The target was the YgiT-type zinc finger protein from Chloroflexota, and the binder was an antibody Fv with one heavy and one light variable domain.

Target sequence: MNEHVCRTCGGPLEAQRVTRLQQYAGHWYLIENVPALVCRQCGEQYFTPDAHDLVVDLVSGGGEPVRTEMVAVYDAERSST

Starting binder, numbered sequentially along each chain: VH: DVQLQESGPSLVKPSQTLSLTCSVTGDSKKKIHWSWIRKFPGNRLEYMGYVKHSGDIDYNPSLKSRISITRDTSKNQYYLDLNSVTTEDTATYYCANPARYYWGQGTLVTVSA VL: DIVLTQSPATLSVTPGNSVSLSCRASQSVDYELHWYQQKSHESPRLLIKYASYRASGIPSRFRGRGRGTRFRLSINSVETEDFGMYFCQQGTGGPFTFGGGTKLEIK

Modelled complex:
Amino acid sequence: MNEHVCRTCGGPLEAQRVTRLQQYAGHWYLIENVPALVCRQCGEQYFTPDAHDLVVDLVSGGGEPVRTEMVAVYDAERSST
Amino acid sequence: DVQLQESGPSLVKPSQTLSLTCSVTGDSKKKIHWSWIRKFPGNRLEYMGYVKHSGDIDYNPSLKSRISITRDTSKNQYYLDLNSVTTEDTATYYCANPARYYWGQGTLVTVSA
Amino acid sequence: DIVLTQSPATLSVTPGNSVSLSCRASQSVDYELHWYQQKSHESPRLLIKYASYRASGIPSRFRGRGRGTRFRLSINSVETEDFGMYFCQQGTGGPFTFGGGTKLEIK
């Protein structure tokens, strides 16, 4: 029997597939369709060790990216004098 | 069921190239990356770099000018070359798979005149 | 590089007592913080992965917690087999880095 109660707010958890933003070995990755438990009340996400291992396996060379995206990077410290 | 074994010389003279081999045996069903890690006297661990199954290589920037990590997938072997060694390169060298948490037994390499 | 600072450097304990080891990261490593044990003349052994998950075969007296920059490893009722070095390691930054270690020794 699985317990699906949010540890943050006590709300119910729902199994979903989410997009996860992950930094690994100094690089950023988006991983789509990662299994998660998501609190329906507060939106907190929970990942099992198997889900963590899946993400690491994919980004460490276990899979090929389905696409790459261009991302604009801004520095909030930049100013004009 | 995966076994990692480091091999190579235990003594290298300064200015020479340190060359080690990691032999991987056992059942490997996935593309995985293999890495080299060394432990200095005094218990400091340093991640040296890794090669992904794809052939992509990530080196520790502190070593980038003198390190080479390569592989032979037909022999399931991974190689470390460290050029221009000094006595500060004396360490125990491990091959490892950090994603699967496997470590070889380690091989001590002493750099001495 | 992400610097991992472990404290204390040495921790003396009588078997049966409990201890807590600290690892602090110079910037957030989120969950990518792992704990290893290394005994003399042995390879490192994974204890805890992703800050809080015990590796296979690791006794329940080992517990990890934390996220981001502050992490702790607890050992309840230390046994004689637990003496040795303990390292934290992060996988967020490039390169991966290790903490300087905590030596757990008999009091």
């Amino acid at each position: 029997m699985n317990e699906h109660v949010c540890r943050t707010c006590g709300g119910p958890l729902e199994a979903q597939r989410v997009t996860r933003l992950q930094q690994y070995a100094g690089h950023w990755y988006l991983i789509e369709n990662v299994p998660a438990l998501v609190c329906r009340q507060c939106g907190e996400q929970y990942f099992t060790p198997d889900a963590h291992d899946l993400v690491v396996d994919l980004v460490s060379g276990g899979g090929e990216p389905v696409r790459t995206e261009m991302v604009a990077v801004y520095d909030a410290e930049r100013s004009s004098t | 069921d995966v076994q990692l074994q480091e091999s190579g010389p235990s003594l290298v003279k300064p200015s020479q190239t340190l060359s080690l081999t990691c032999s991987v045996t056992g059942d490997s069903k996935k593309k995985i990356h293999w890495s080299w890690i060394r432990k200095f006297p005094g218990n400091r661990l340093e991640y040296m770099g890794y090669v992904k199954h794809s052939g992509d290589i990530d080196y520790n920037p502190s070593l980038k000018s003198r390190i080479s990590i390569t592989r032979d997938t037909s022999k399931n072997q991974y190689y470390l070359d460290l050029n221009s060694v000094t006595t500060e390169d004396t360490a125990t060298y491990y091959c490892a798979n950090p994603a699967r948490y496997y470590w070889g037994q380690g091989t001590l390499v002493t750099v001495s005149a | 590089d992400i610097v991992l600072t472990q404290s204390p450097a040495t921790l003396s304990v009588t078997p049966g007592n409990s201890v807590s080891l600290s690892c602090r990261a110079s910037q957030s490593v989120d969950y990518e913080l792992h704990w290893y044990q290394q005994k003399s003349h042995e390879s490192p052994r994974l204890l805890i992965k992703y800050a809080s998950y015990r590796a296979s075969g690791i006794p329940s007296r080992f517990r990890g917690r934390g996220r981001g920059t502050r992490f702790r490893l607890s050992i309840n009722s230390v046994e004689t087999e637990d003496f040795g070095m303990y390292f934290c390691q992060q996988g967020t930054g490039g390169p991966f880095t290790f903490g300087g270690g905590t030596k757990l020794e008999i009091k």

The structures and the effects on binding described here were computed, not measured; they are a structure prediction model's reasonable guesses.

## Trial 1: light G94D and light F96W

The binder with light G94D and light F96W was predicted to bind the target less avidly than the reference, which at this point was the starting binder. Both residues sit in the third light-chain loop (CDR-L3). Phe96 had lain against Tyr24 and Ala25 of the target, and Trp96 did the same. Gly94 had only grazed Ala25 and Gly26, and Asp94 made equally slight contact. The contacts therefore do not explain the loss, and the pair leaves open which swap was responsible. The reference stayed as it was.

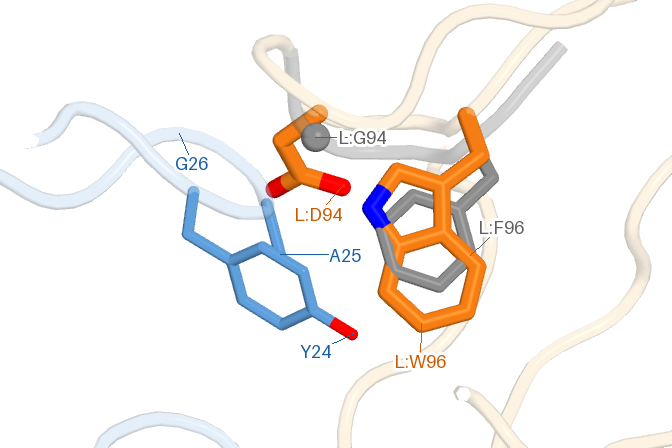
Light F96W and light G94D beside target residues Tyr24, Ala25 and Gly26, with the old side chains in gray, the new ones in orange and the target's residues in blue. Dashes in these pictures mark polar contacts in a single prediction; a bond that most other predictions lack is treated as absent in the text.

## Trial 2: light Y53T and light G91N

Light Y53T and light G91N on the target: a probable wash against the reference, by prediction. In CDR-L2, the side chain of Tyr53 had hydrogen-bonded to the backbone of target Phe47 and rested on Pro49; Thr53 kept only the Pro49 contact. In CDR-L3, Gly91 had paired backbone to backbone with Ala25. Asn91 kept that pairing and added side-chain contact with Tyr24. Heavy Tyr50 also gained contact with Ala25. These gains may have offset the loss at position 53. Neither swap was carried forward.

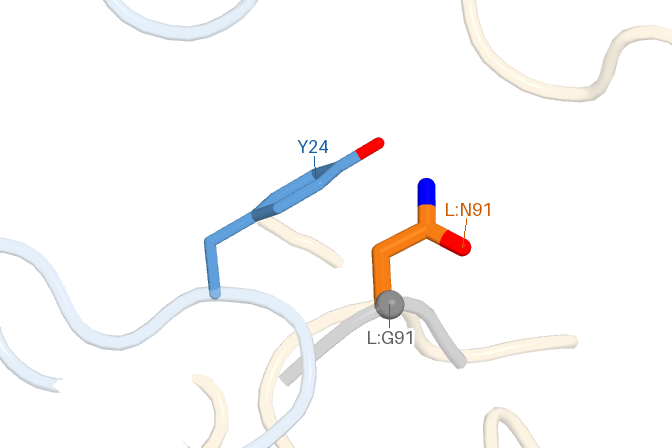
Light G91N beside target residue Tyr24.

## Trial 3: light Y53H and light G91M

Binding to the target after light Y53H and light G91M was predicted to be unchanged, tentatively. His53, like Thr53 before it, stayed against target Pro49 but lost the hydrogen bond to the backbone of Phe47. Met91 preserved the backbone pairing with Ala25 and reached Tyr24, while light Glu32 gave up its own contact with Tyr24. One contact with that tyrosine thus seems to have been exchanged for another, which may be why the pair came out level. The reference again remained the starting binder.

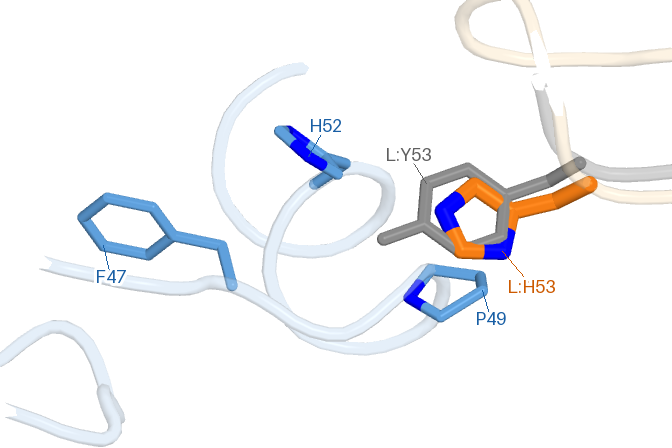
Light Y53H beside target residues Phe47, Pro49 and His52.

## Trial 4: light E32D and light T92V

The binder with light E32D and light T92V was predicted to bind the target less avidly than the reference. Glu32, in CDR-L1, had hydrogen-bonded to Gln22 and lain against Tyr24 of the target. Asp32 kept the hydrogen bond but lost Tyr24, plausibly because its side chain is shorter. In CDR-L3, Val92 still covered Gln23 and paired through its backbone with Ala25, but no longer with Gly26. Light Gly91 lost its backbone pairing with Ala25, while heavy Tyr50 gained contact with that residue. The two swaps were not separated, and neither was kept.

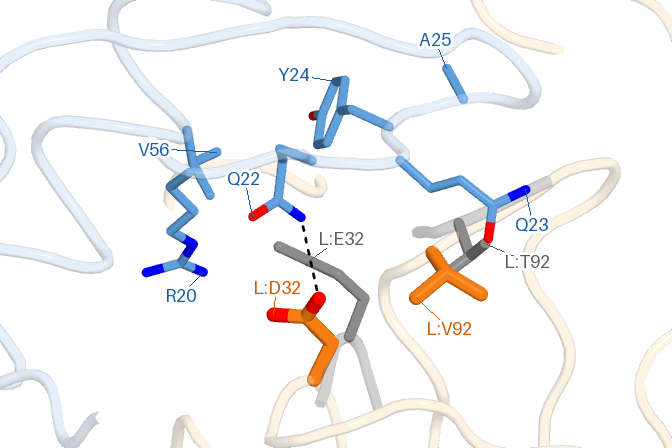
Light T92V and light E32D beside target residues Arg20, Gln22, Gln23, Tyr24, Ala25 and Val56.

## Trial 5: heavy D58T and light Y53F

Heavy D58T and light Y53F on the target: a probable improvement over the reference, by prediction. In CDR-H2, Asp58 had only skimmed Ala25 and His27 of the target, and Thr58 made no lasting contact. In CDR-L2, Phe53 lost the tyrosine's hydrogen bond to the backbone of Phe47 but held Pro49 and added Thr48. A purely nonpolar ring may suit this proline-containing stretch better, though the gain cannot be assigned to either swap alone. Both were carried forward, making this binder the new reference.

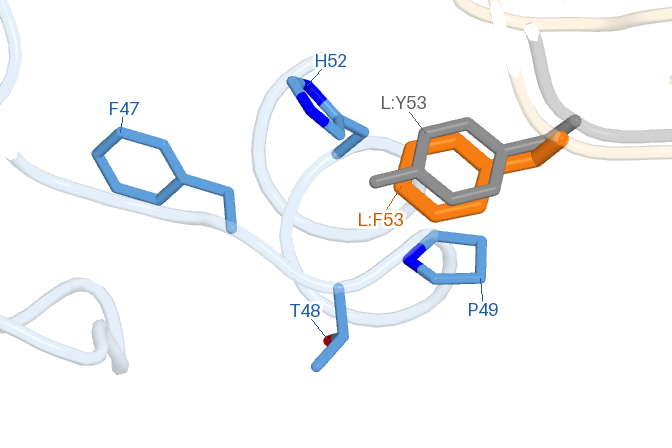
Light Y53F beside target residues Phe47, Thr48, Pro49 and His52.

## Trial 6: light Y31D and light F53Y

Binding to the target after light Y31D and light F53Y was predicted to be greatly reduced, though tentatively. Tyr31, in CDR-L1, had covered Phe47 and His52 of the target; Asp31 offered only a hydrogen bond to His52. Tyr53 kept Pro49, lost Thr48 and did not recover the starting binder's bond to Phe47. Nearby, light Tyr50 came away from Asp53 and Val56. Light Glu32 exchanged Tyr24 for a salt bridge with Arg20, and light Arg67 hydrogen-bonded to the backbone of Gln45 but came close to the like-charged Arg7. A small, charged aspartate probably could not replace the broad ring of Tyr31, but the share owed to each swap is unknown. The reference kept Tyr31 and Phe53.

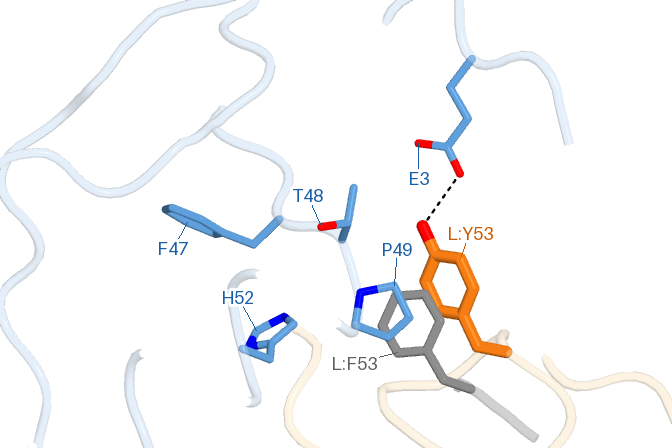
Light F53Y beside target residues Glu3, Phe47, Thr48, Pro49 and His52.

## Trial 7: heavy K52R

The binder with heavy K52R was predicted to bind the target as avidly as the reference. In CDR-H2, the side chain of Lys52 had hydrogen-bonded to the backbone of Val59 and lain against Ser60 of the target. Arg52 kept the bond to Val59, dropped Ser60 and gained a hydrogen bond to Tyr29. Since the positive charge was preserved and one contact replaced another, a level result is unsurprising. Lys52 stayed in the reference.

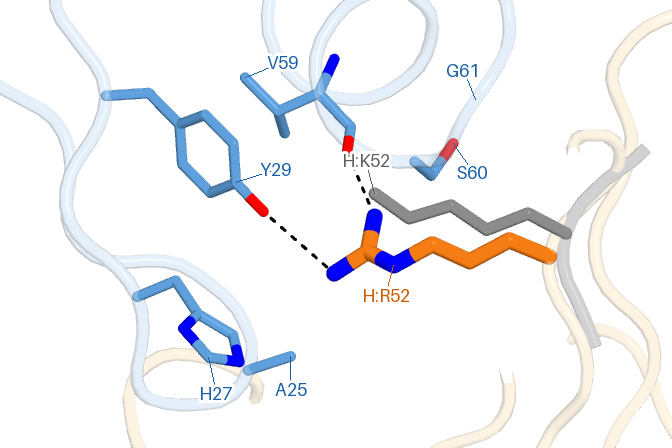
Heavy K52R beside target residues Ala25, His27, Tyr29, Val59, Ser60 and Gly61.

## Trial 8: light S52E

Light S52E on the target: a probable improvement over the reference, by prediction. Ser52, in CDR-L2, had made no lasting contact with the target. Glu52 formed a salt bridge with Arg7. This was a single swap, so the predicted gain belongs to it, and the pairing of opposite charges is the likely reason. Glu52 was carried forward, joining heavy Thr58 and light Phe53 in the new reference.

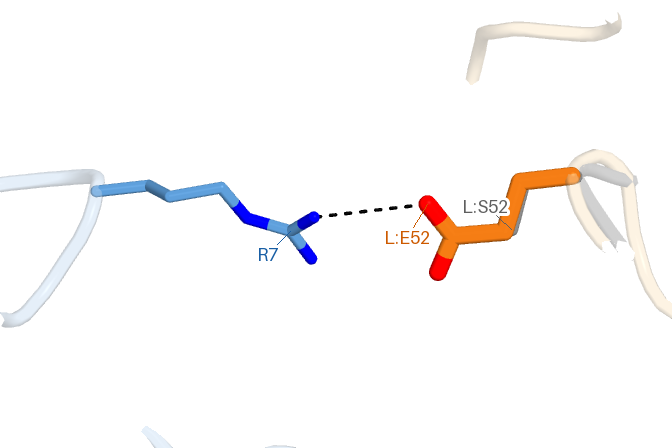
Light S52E beside target residue Arg7.

## Trial 9: light E32S and light Y50E

Binding to the target after light E32S and light Y50E was predicted to be reduced, tentatively. Ser32 lost both the hydrogen bond to Gln22 and the contact with Tyr24 that Glu32 had made. Light Tyr50, in CDR-L2, had covered His52, Asp53 and Val56 of the target and hydrogen-bonded to Asp53; Glu50 kept only His52. A negative charge close to target Asp53 would be expected to be unfavorable. Both positions lost contacts, so the blame cannot be divided. Glu32 and Tyr50 were retained.

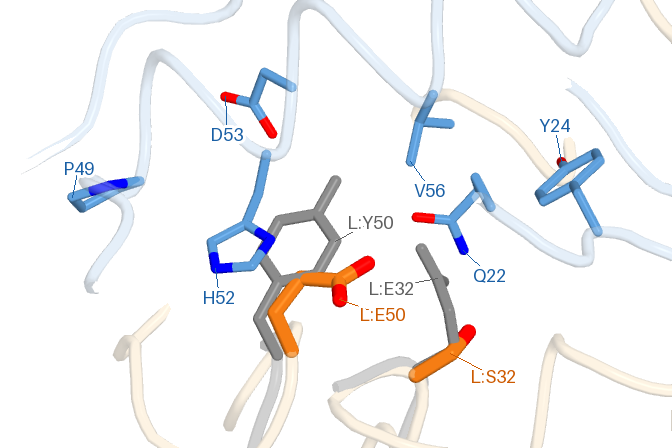
Light Y50E and light E32S beside target residues Gln22, Tyr24, Pro49, His52, Asp53 and Val56.

## Trial 10: light T92W and light G93Q

The binder with light T92W and light G93Q was predicted to bind the target far less avidly than the reference. Thr92 had sat against Gln23 and paired backbone to backbone with Ala25 and Gly26. Trp92 lost that pairing and made only glancing contact with Leu21, Gln22, Gln23 and Tyr24. Gln93 did gain packing and a hydrogen bond with Gln23, where Gly93 had only brushed Ala25 and Gly26. Light Gly91 also lost its backbone pairing with Ala25. The added bulk probably disturbed the loop, though the two swaps were not tested apart. Neither was kept.

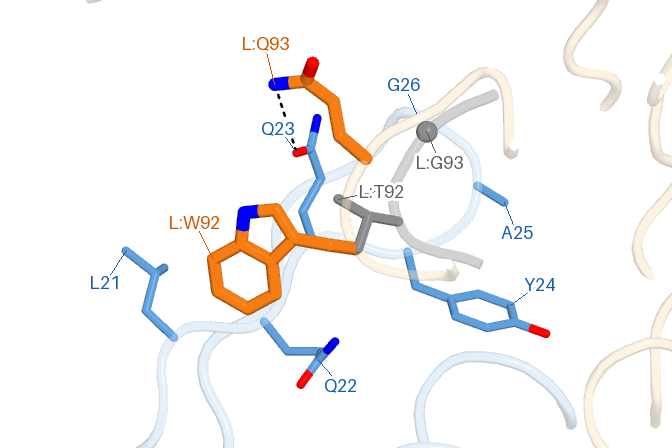
Light T92W and light G93Q beside target residues Leu21, Gln22, Gln23, Tyr24, Ala25 and Gly26.

## Trial 11: heavy Y101H and light G91N

Heavy Y101H and light G91N on the target: a probable improvement over the reference, by prediction. Tyr101, in CDR-H3, had made slight contact with target Asp53, and His101 made none that lasted. Asn91 kept the backbone pairing with Ala25 and added contact with Tyr24, as it had in Trial 2. Light Glu32 lost its hydrogen bond to Gln22. The new contact at Tyr24 may have helped, but the pair does not show which swap mattered. Both were carried forward into the new reference.

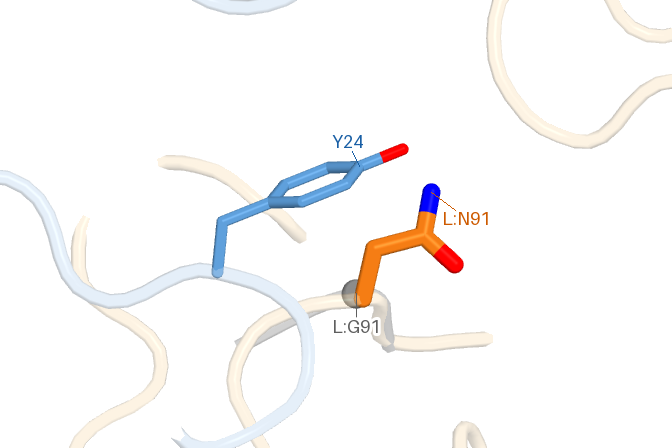
Light G91N beside target residue Tyr24.

## Trial 12: light G94S

Binding to the target after light G94S was predicted to be unchanged, tentatively. Gly94 had made only slight contact with Ala25 and Gly26 of the target, and Ser94 did no more. A small, uncharged side chain appears to be tolerated here without adding anything. Gly94 stayed in the reference.

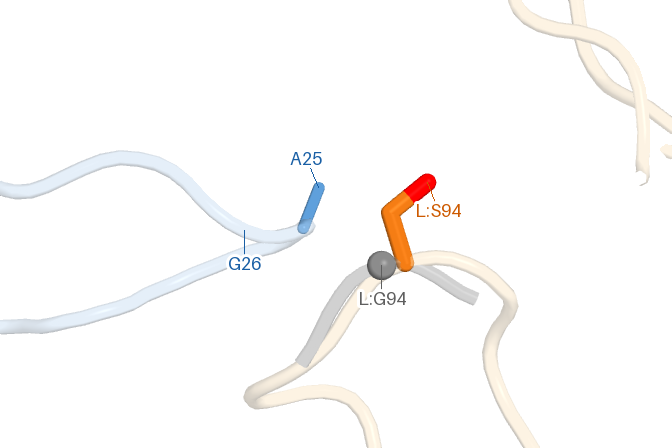
Light G94S beside target residues Ala25 and Gly26.

## Trial 13: heavy K52R and light T92V

The binder with heavy K52R and light T92V was predicted to bind the target as avidly as the reference. Lys52 now made only light contact with Tyr29, Val59 and Ser60, whereas Arg52 hydrogen-bonded to Tyr29 and to the backbone of Val59. Val92 kept everything Thr92 had: the contact with Gln23 and the backbone pairing with Ala25 and Gly26. Valine is close to threonine in size, which may be why it fitted. The extra hydrogen bonds of Arg52 brought no predicted gain, and neither swap was adopted.

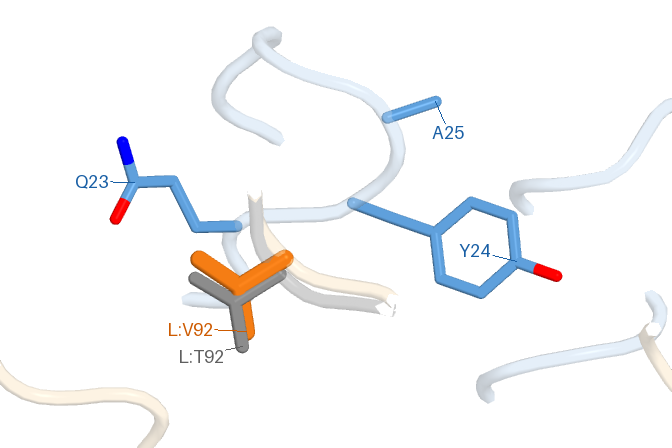
Light T92V beside target residues Gln23, Tyr24 and Ala25.

## Trial 14: heavy H33E

Heavy H33E on the target: a probable wash against the reference, by prediction. His33, in CDR-H1, had lain against Tyr24 and Ser60 of the target. Glu33 exchanged those contacts for a hydrogen bond to Tyr24, and heavy His53 gained contact with Gly61. The new polar contact may simply have made up for the packing lost. His33 was retained.

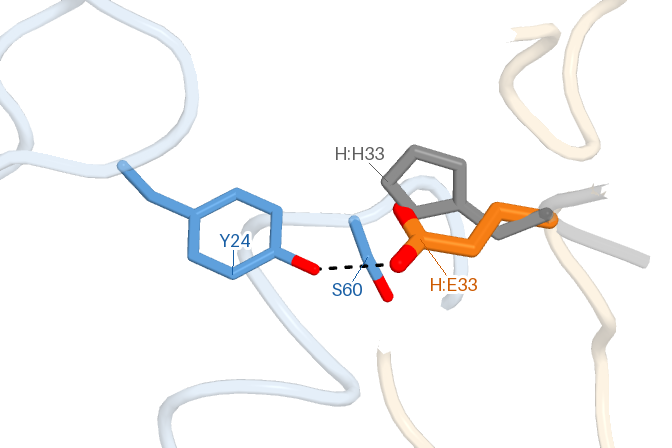
Heavy H33E beside target residues Tyr24 and Ser60.

## Trial 15: heavy H33E and light G94S

Binding to the target after heavy H33E and light G94S was predicted to be unchanged, tentatively. This time Glu33 hydrogen-bonded to Tyr24 and also kept the packing against Tyr24 and Ser60. Ser94 touched Ala25 and Gly26 as lightly as Gly94 had. The fuller set of contacts at position 33 did not produce a predicted gain, and the contacts do not say why. The reference was not altered.

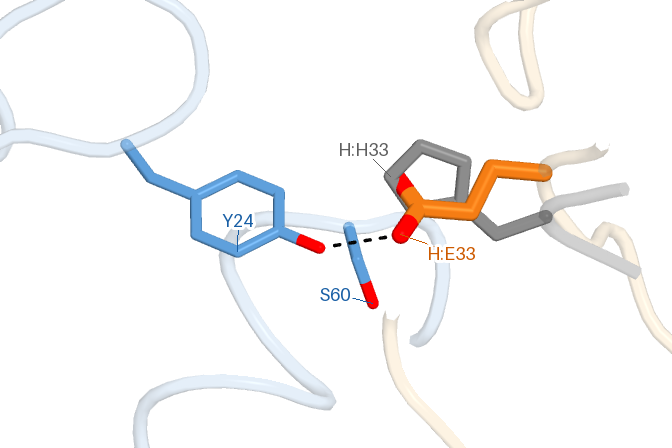
Heavy H33E, from the paired swap, beside target residues Tyr24 and Ser60.

## Trial 16: heavy T58N and heavy R100K

The binder with heavy T58N and heavy R100K was predicted to bind the target as avidly as the reference. Asn58 made slight contact with Ala25 and His27 of the target, where Thr58 had made none that lasted. In CDR-H3, Lys100 preserved the salt bridge that Arg100 had formed with Asp57. Keeping the positive charge probably kept the main interaction. Thr58 and Arg100 remained in the reference.

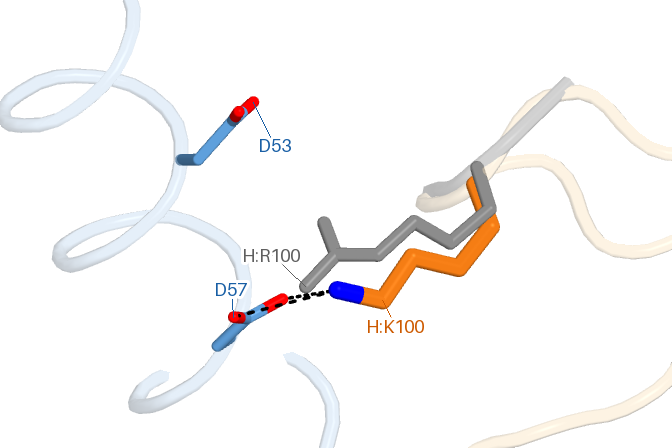
Heavy R100K beside target residues Asp53 and Asp57.

## Trial 17: light F53M

Light F53M on the target: a probable impairment against the reference, by prediction. Phe53 had covered Thr48, Pro49 and His52, and Met53 touched the same three residues. The list of contacts does not explain the loss, but methionine lacks an aromatic ring, which may matter beside proline and histidine. Phe53 was kept.

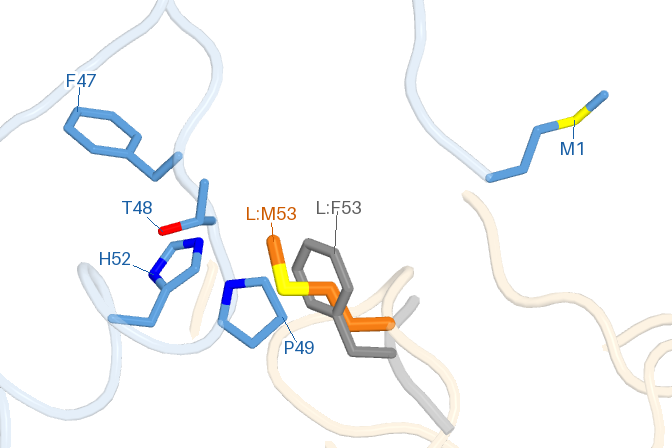
Light F53M beside target residues Met1, Phe47, Thr48, Pro49 and His52.

## Overall best

The best binder was the reference set in Trial 11, with heavy D58T and Y101H and light S52E, Y53F and G91N. It was predicted to bind far more avidly than the starting binder.

Final binder: VH: DVQLQESGPSLVKPSQTLSLTCSVTGDSKKKIHWSWIRKFPGNRLEYMGYVKHSGDITYNPSLKSRISITRDTSKNQYYLDLNSVTTEDTATYYCANPARHYWGQGTLVTVSA VL: DIVLTQSPATLSVTPGNSVSLSCRASQSVDYELHWYQQKSHESPRLLIKYAEFRASGIPSRFRGRGRGTRFRLSINSVETEDFGMYFCQQNTGGPFTFGGGTKLEIK

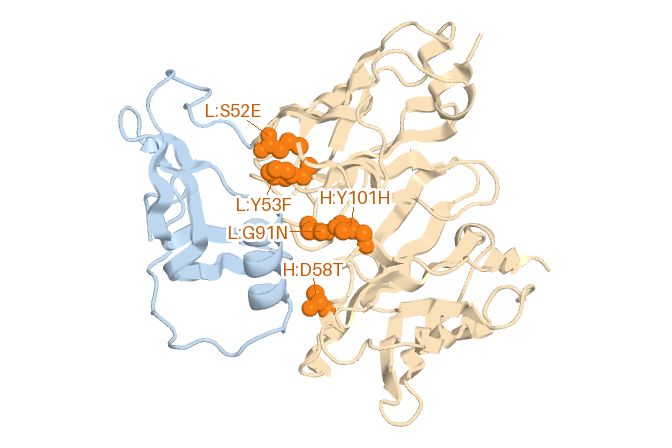
The whole final complex, with the target in pale blue, the binder in pale orange and the side chains that differ from the start as orange spheres.

## What this target wants from a binder

The predictions favor a light chain that carries most of the interface. Its position 52 wants a negative charge for target Arg7, the clearest lesson because glutamate was tested alone. Position 53 favors phenylalanine against Thr48, Pro49 and His52: methionine alone was predicted to be worse, while the other replacements were tried only in pairs.

Broad aromatic side chains look worth keeping at light 31 and 50, over Phe47, His52, Asp53 and Val56. Acidic replacements there came only in losing pairs, so the warning against them is provisional. Glutamate at light 32 is also the safer choice, since its shorter replacements appeared in losing pairs.

In CDR-L3, the backbone pairing with Ala25 and Gly26 should be protected. Position 92 seems to want a small side chain; valine gave mixed results in pairs, and tryptophan belonged to a pair predicted to be far worse. Asparagine at 91 can add contact with Tyr24, though its own effect was never isolated. Serine is tolerated at 94, and phenylalanine at 96 is the cautious choice over tryptophan.

On the heavy chain, a positive charge at 100 suits Asp57, and either lysine or arginine serves at 52. Position 33 accepts histidine or glutamate. Threonine at 58 and histidine at 101 arrived in improving pairs without lasting contacts of their own, so their value remains uncertain. Overall, the predictions favor matching charges and preserving the loop backbone over simply adding bulk or hydrogen bonds.